# Editing a nanobody against ribosome hibernation promoting factor

The target is ribosome hibernation promoting factor from a Leptospiraceae bacterium.

Target sequence: MDISYHWHNVEQSDAIEDYTNKKIQKLADHFSSLMSAVVRFKVEKLDQFVELAIDADGHQFIASERDHDLYAAIDLAEEKLEKQIRRHKEKHLSKRHRPRNP

Starting nanobody, numbered sequentially like the target: QVQLQESGGGLVQAGGSLRLSCAKSGRSSSILVMGWFRQAPGKEREFVAAIFGRGGSTNYADSVKGRFTILRDKGMNTAYLQMNSLEPEDTAVYYCAAIVPDKDDGDYELFWGQGTQVTVSS

The two are predicted to dock like this:
């Protein structure tokens, strides 16, 4: 799995990247094909921001979150992506003239 | 019921140093971020520096980057602002700020200290 990190006006942290890698691995368990992800971190005053973008099974899933605690922002972004992935899978399970692998 | 108390302000010559402290008291709760803002006469309050509770990340305004350092104790009940190479333009009332979780639903509260004067003379 290929994960790219971009730190915008904020100091890189191995601990934050390690935490984020674990969250992305949890999301990757939902897919059967190769997955790639791009993670962008930004800070403004007292706020921390994350954007997670995941490309898997021919689809892109993107979530952005803000929190005063970057670990919490990552948790929220992961939760948002998991909901998107579950809804995508539910569309495929319905099998009503929908694309089989959108 | 969180209180923040600043200390360490005063008068200093240009090129000098000061160290501000901000101590949190009152309600026992974790602190998500502590930071410093400043307000010079006739200007809006501006961001100076912040230190985040988890991971220890810091953020600085461009005008103080490389001259100021924000530090915290292990429990993040006290934050420090080490101010080096002070310039007359750093003259302001410095306010401590803290973000504390209010409830389980991701709400938070912002608390401010009363301010401490820093005056840098030429």
């Amino acid at each position: 799995m290929d994960i790219s990190y971009h730190w915008h006006n904020v100091e890189q942290s191995d601990a934050i990247e390690d935490y984020t890698n674990k969250k992305i691995q949890k999301l990757a368990d939902h897919f059967s094909s190769l997955m790639s992800a791009v993670v962008r971190f930004k800070v403004e005053k007292l706020d921390q921001f994350v954007e997670l973008a995941i490309d898997a099974d021919g689809h892109q899933f993107i979530a952005s979150e803000r929190d005063h605690d970057l670990y919490a922002a990552i948790d929220l972004a992961e939760e948002k992506l998991e909901k998107q992935i579950r809804r995508h899978k539910e569309k495929h399970l319905s099998k009503r003239h929908r694309p089989r692998n959108p | 019921q969180v209180q923040l108390q600043e200390s360490g302000g005063g008068l200093v010559q240009a090129g000098g140093s000061l160290r501000l402290s901000c101590a949190k008291s009152g309600r026992s709760s974790s602190i998500l971020v502590m930071g410093w803002f400043r307000q010079a006469p006739g200007k809006e309050r501006e961001f100076v520096a912040a230190i985040f509770g988890r991971g220890g990340s810091t953020n600085y305004a461009d005008s103080v980057k490389g001259r100021f350092t924000i530090l915290r104790d292990k429990g993040m009940n006290t934050a420090y602002l080490q101010m080096n190479s002070l310039e007359p333009e750093d003259t302001a009332v410095y306010y401590c700020a803290a973000i504390v979780p209010d409830k389980d639903d991701g709400d938070y509260e912002l608390f401010w200290g009363q301010g401490t004067q820093v005056t840098v003379s030429s």

All structures and binding effects here are computed, and would need experiments to confirm them.

## The loops around target His68

Problem: Binder Leu32 in CDR1 rests on target His68, and Phe52 in CDR2 lies against target Val43, Leu46 and Gln48. Would Leu32→Phe with Phe52→Trp be worth keeping?

Solution: No, predicted binding declines, and the starting design remains the running best. The variant cannot be placed reliably on the target, so its contacts are unknown. Larger rings may crowd the interface, but neither edit can be singled out.

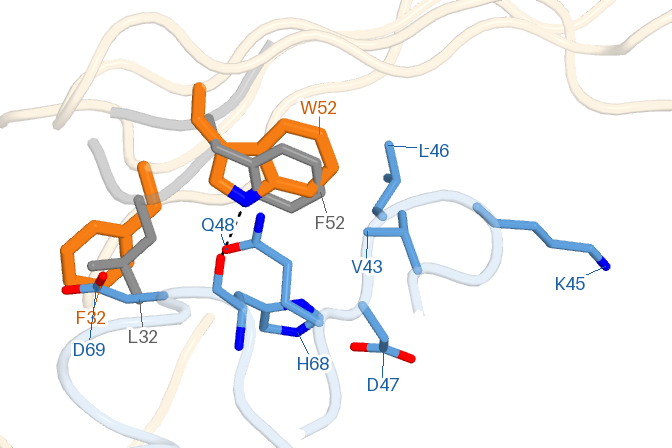
Leu32→Phe and Phe52→Trp near target Val43, Leu46, Gln48 and His68, with old side chains gray, new ones orange and target residues blue. These views use one predicted model apiece and draw its polar contacts as dashes; the text follows the consensus of the predictions, so the two can differ.

Problem: Binder Tyr108 in CDR3 leans on target His68. Could Tyr108→Arg give a tighter hold?

Solution: Yes, a far tighter predicted hold, and this variant becomes the running best. Arg108 keeps the His68 contact and adds a salt bridge to target Asp67. Binder Val33 also gains contact with His68, and Phe52 with target Asp47. Arginine probably suits this spot because its long stem can pack while its positive tip reaches an acid.

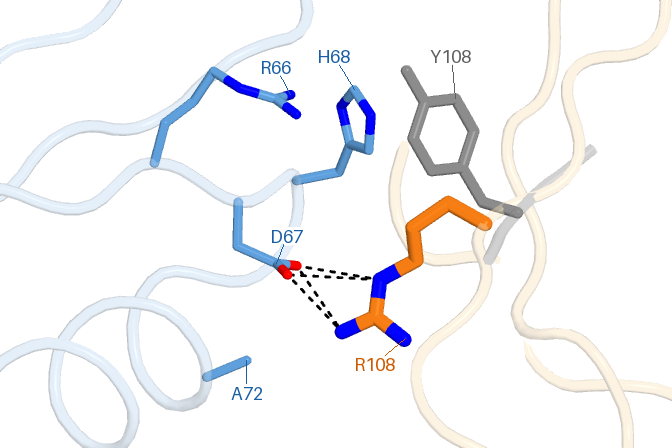
Tyr108→Arg beside target Asp67 and His68.

Problem: Binder Arg108 now pairs with target Asp67 and touches His68. Does binding survive Arg108→Gln intact?

Solution: No, it is predicted to weaken, so arginine stays. Gln108 still touches His68, but offers Asp67 a neutral hydrogen bond in place of the salt bridge. With uncharged tyrosine and glutamine both behind arginine, the positive charge looks important.

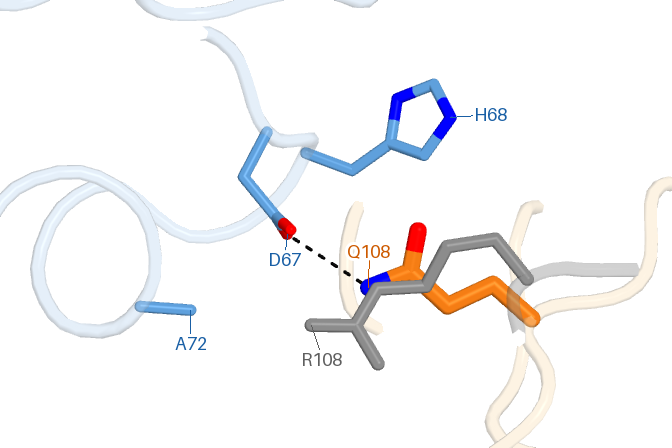
Arg108→Gln beside target Asp67 and His68.

Problem: Binder Leu32 sits against target His68. Does Leu32→Lys leave the target bound more firmly than the running best does?

Solution: No, less firmly in the prediction, and leucine stays. Lys32 only grazes target His68 and Asp69, although binder Arg54 gains packing against Asp69. The lysine forms no salt bridge, so it seems to give up a nonpolar contact without putting its charge to use.

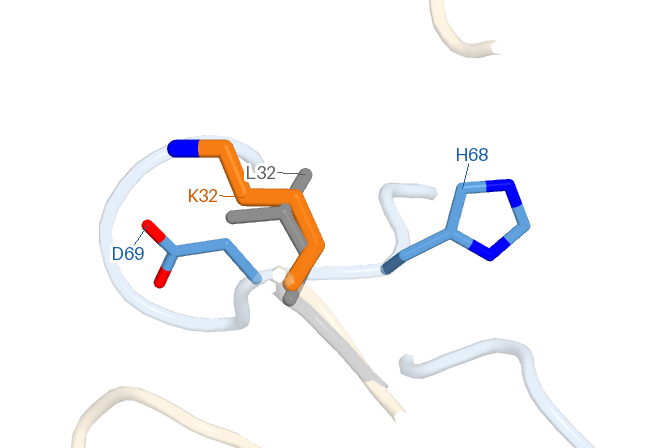
Leu32→Lys near target His68 and Asp69.

## Around target Gln48 and Leu46

Problem: Binder Gly55 in CDR2 has no lasting contact with the target. Is Gly55→Asp a good or bad idea for binding?

Solution: A good idea: predicted affinity rises, giving a new running best. Asp55 touches target Ile16 and hydrogen-bonds to Gln48. Binder Ser57 also gains a hydrogen bond to Gln48, and Arg54 packs against target Asp69. A short polar side chain apparently reaches an amide that glycine leaves unused.

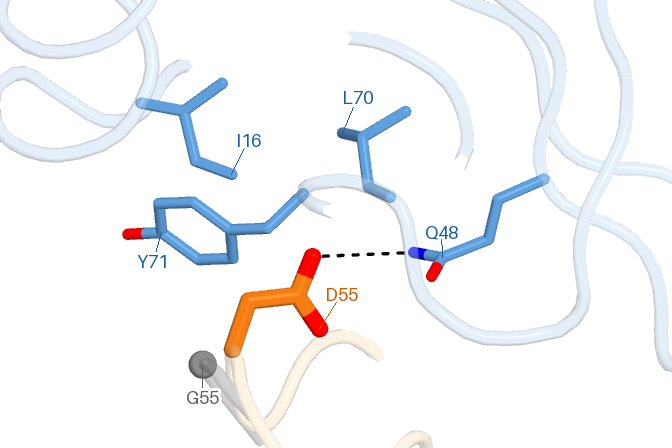
Gly55→Asp among target Ile16, Gln48, Leu70 and Tyr71.

Problem: Binder Gly35 in CDR1 just brushes target Leu46, while Ser57 in CDR2 hydrogen-bonds to target Gln48. If Gly35→Leu and Ser57→Lys were adopted, would they be worth keeping?

Solution: No, predicted binding falls sharply, and both edits are dropped. No dependable pose emerges. Leucine may not fit where glycine sat, or lysine may disturb the surroundings of Gln48; this variant cannot separate the two.

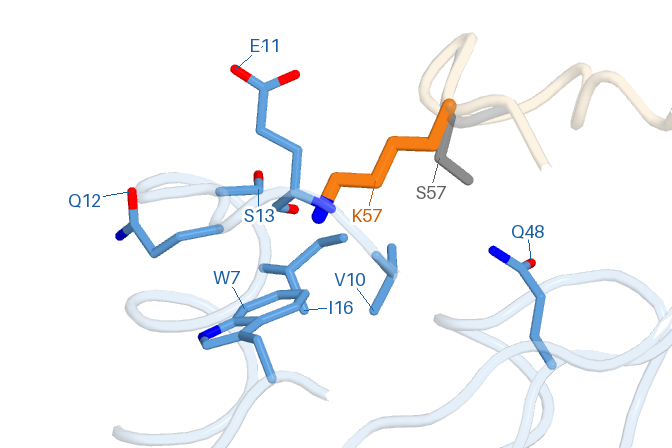
Ser57→Lys near target Trp7, Val10, Ile16 and Gln48, with the variant laid onto the earlier design's pose.

Problem: Binder Leu110 in CDR3 makes no steady contact with the target. Could Leu110→Met tighten the hold?

Solution: No, the predicted hold stays similar, and the running best is unchanged. Met110 skims target Leu46, probably too lightly to matter.

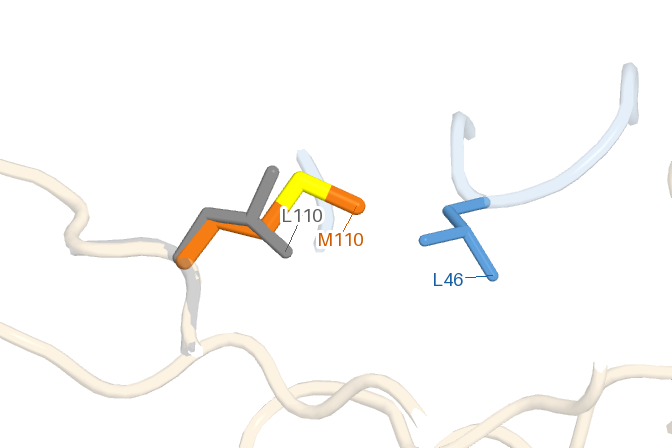
Leu110→Met near target Leu46.

Problem: Binder Ile31 in CDR1 has no consistent partner on the target. Does binding survive Ile31→Val intact?

Solution: Yes, predicted binding is essentially intact, but the edit is not carried forward. Val31 has no partner either, so trimming one carbon likely leaves the interface as it was.

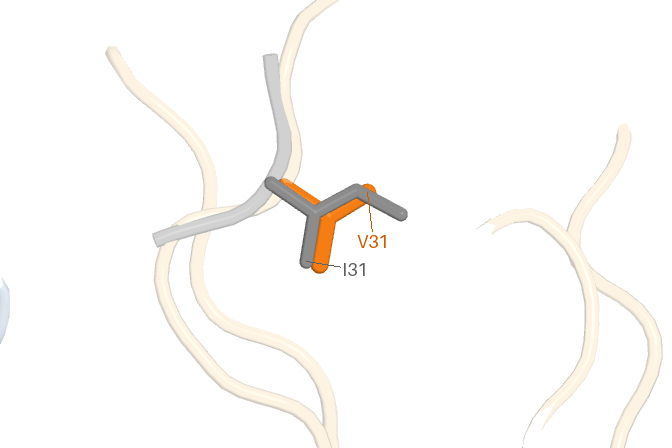
Ile31→Val, with no target residue close enough to be drawn.

Problem: In CDR2, binder Ala50 lightly touches target Lys45 and Leu46, while Phe52 now spans target Val43, Leu46, Asp47, Gln48 and His68. Do Ala50→Leu and Phe52→Met leave the target bound more firmly?

Solution: No, far less firmly by prediction, and neither is kept. The variant's position on the target is uncertain. Extra bulk at 50 could obstruct the approach, and flexible methionine could be a poor substitute for a broad, flat ring. Either or both may be responsible.

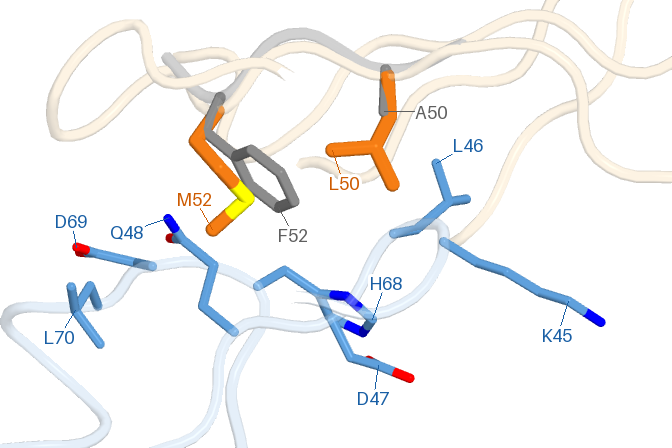
Ala50→Leu and Phe52→Met near target Lys45, Leu46, Gln48 and His68, with the variant laid onto the earlier design's pose.

Problem: Binder Asp55 touches target Ile16 and hydrogen-bonds to Gln48. Is Asp55→Ser a good or bad idea?

Solution: Neither, really. Predicted binding holds steady, and aspartate stays. Ser55 keeps the bond to Gln48 but loses Ile16. Hydrogen bonds from binder Ser57 to Gln48 and from binder Lys65 to target Asn9 also disappear. This suggests that position 55's own bond to Gln48 matters more than its charge or those other contacts.

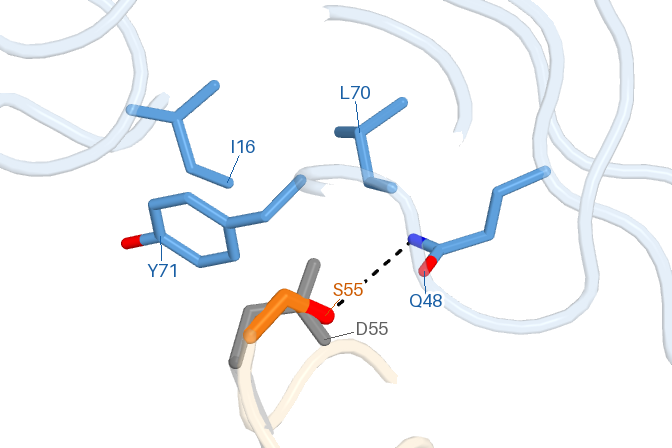
Asp55→Ser near target Ile16 and Gln48.

Problem: Binder Ser57 hydrogen-bonds to target Gln48, and Leu110 has no steady target contact. Would Ser57→Ile with Leu110→Met be worth keeping?

Solution: Yes, predicted binding improves, and both edits enter the running best. Ile57 trades the hydrogen bond for packing on target Val10, while Met110 again skims Leu46. Binder Arg54 loses its packing on Asp69 but keeps its salt bridge there, and the Lys65 bond to Asn9 is lost. Since Leu110→Met alone changed little, the gain probably comes from isoleucine meeting the nonpolar valine.

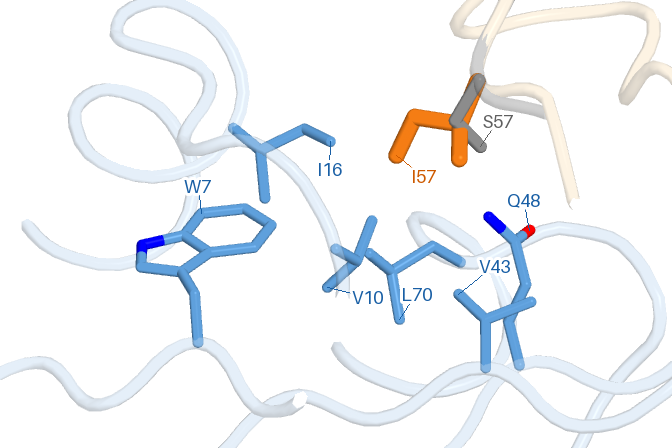
Ser57→Ile among target Trp7, Val10, Ile16, Val43 and Gln48.

## Along CDR3 and CDR1

Problem: Binder Asp105 and Asp107 in CDR3 make no regular contact with the target. Could Asp105→Thr with Asp107→Glu give a tighter hold?

Solution: No, the computed hold is much the same, and both aspartates stay. Neither replacement engages the target, which may explain why removing one charge and extending another does so little.

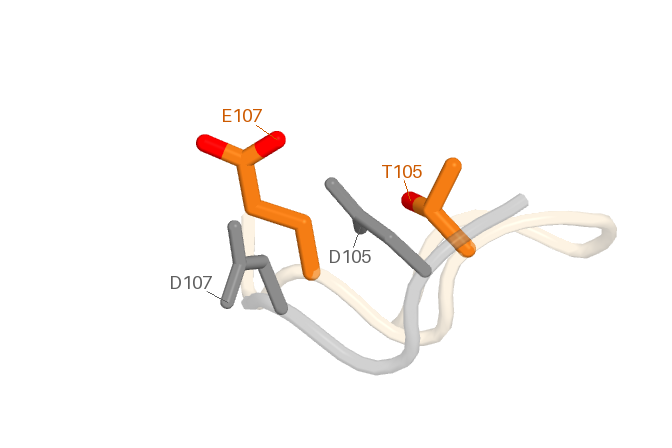
Asp105→Thr and Asp107→Glu, with no target residue near enough to be drawn.

Problem: Binder Val100 in CDR3 has no lasting target contact. Does binding survive Val100→Thr intact?

Solution: Yes, it is predicted to be about the same, and the running best keeps valine. Threonine has a similar shape, and its hydroxyl finds no steady partner on the target.

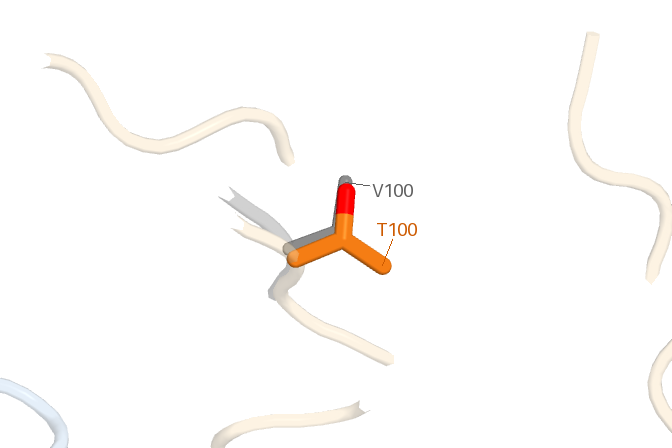
Val100→Thr, with no target residue close enough to be drawn.

Problem: Neither binder Ile31 nor Asp104 in CDR3 steadily touches the target. Do Ile31→Val and Asp104→Ser leave it bound more firmly?

Solution: No, about as firmly in the model, and neither is carried forward. Both new residues also lack steady contacts, so these positions appear to lie outside the binding surface.

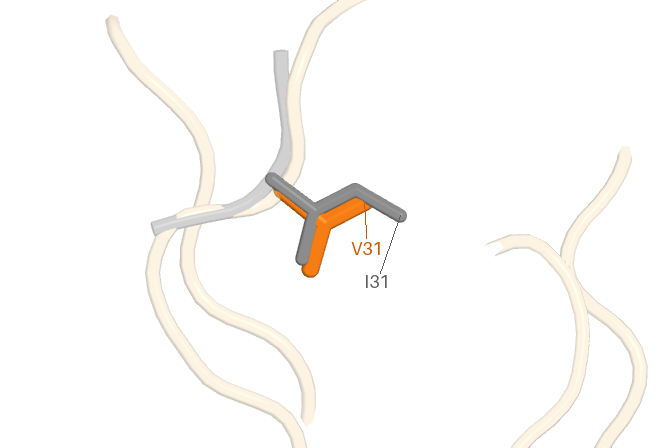
Ile31→Val, with no target residue near enough to be drawn.

## Around target Asp69, Tyr71 and Ile16

Problem: Binder Leu32 rests on target His68, while Arg54 in CDR2 forms a salt bridge with target Asp69 and lies against Tyr71. Is Leu32→Lys with Arg54→Tyr a good or bad idea?

Solution: A bad idea: predicted binding drops steeply, and the running best stands. Lys32 packs on His68 and Tyr54 on Asp69 and Tyr71, but the salt bridge is gone, and binder Asp55 loses touch with target Ile16. Leu32→Lys alone caused a smaller setback in an earlier design, so losing the charge pair plausibly adds to the cost, though Arg54→Tyr is never tested by itself.

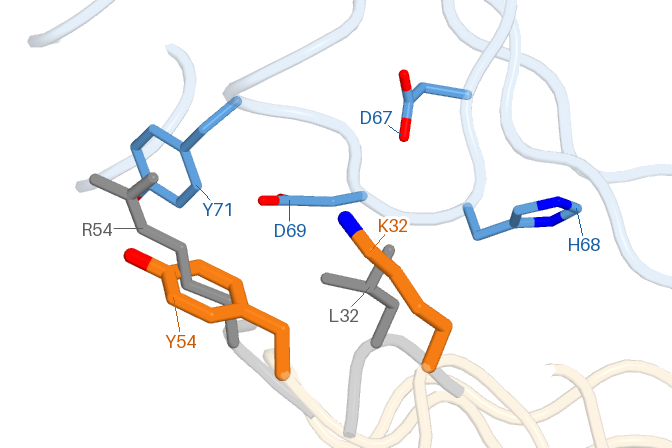
Leu32→Lys and Arg54→Tyr near target His68, Asp69 and Tyr71.

Problem: Binder Asp55 still contacts target Ile16 and hydrogen-bonds to Gln48. If Asp55→Gly were adopted, would it be worth keeping?

Solution: No, predicted binding declines, so aspartate stays. Gly55 loses both contacts. Since serine could stand in earlier and glycine cannot here, a side chain that bonds to Gln48 is the likely requirement.

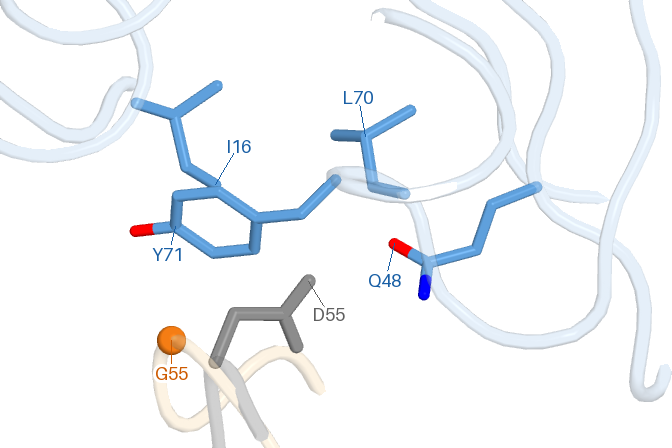
Asp55→Gly near target Ile16 and Gln48.

## What this target wants from a binder

The best design overall carries Gly55→Asp, Ser57→Ile, Tyr108→Arg and Leu110→Met. It is predicted to bind far better than the start, with a confidently modelled interface.

Final sequence: QVQLQESGGGLVQAGGSLRLSCAKSGRSSSILVMGWFRQAPGKEREFVAAIFGRDGITNYADSVKGRFTILRDKGMNTAYLQMNSLEPEDTAVYYCAAIVPDKDDGDREMFWGQGTQVTVSS

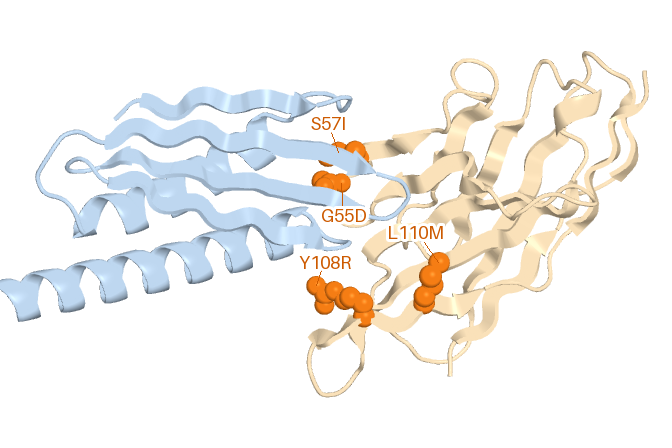
The whole final complex, with the target pale blue, the binder pale orange and side chains that differ from the start as orange spheres.

The predictions favor nonpolar packing around target Leu46 and His68. Binder Val33, Phe52 and Ile99 touch both, Leu32 covers His68, and framework Phe37 meets Leu46. Framework Phe47 rests on target Lys45, while binder Asn59 hydrogen-bonds to that residue's backbone and touches target Val43. Of these, only positions 32 and 52 are varied.

Around this core, the predictions favor arginine at binder 108 to pair with target Asp67 and, less certainly, arginine at 54 to pair with Asp69. Position 55 does best with a short hydrogen-bonding side chain for Gln48, such as aspartate or serine, and position 57 appears to prefer a nonpolar one against Val10.

They discourage lysine at 32, an uncharged residue at 108 and glycine at 55. Enlarging 35 or 50, or replacing Phe52, also calls for caution, although that evidence comes only from paired edits with uncertain poses. The edits tried at 31, 100, 104, 105, 107 and 110 make little predicted difference.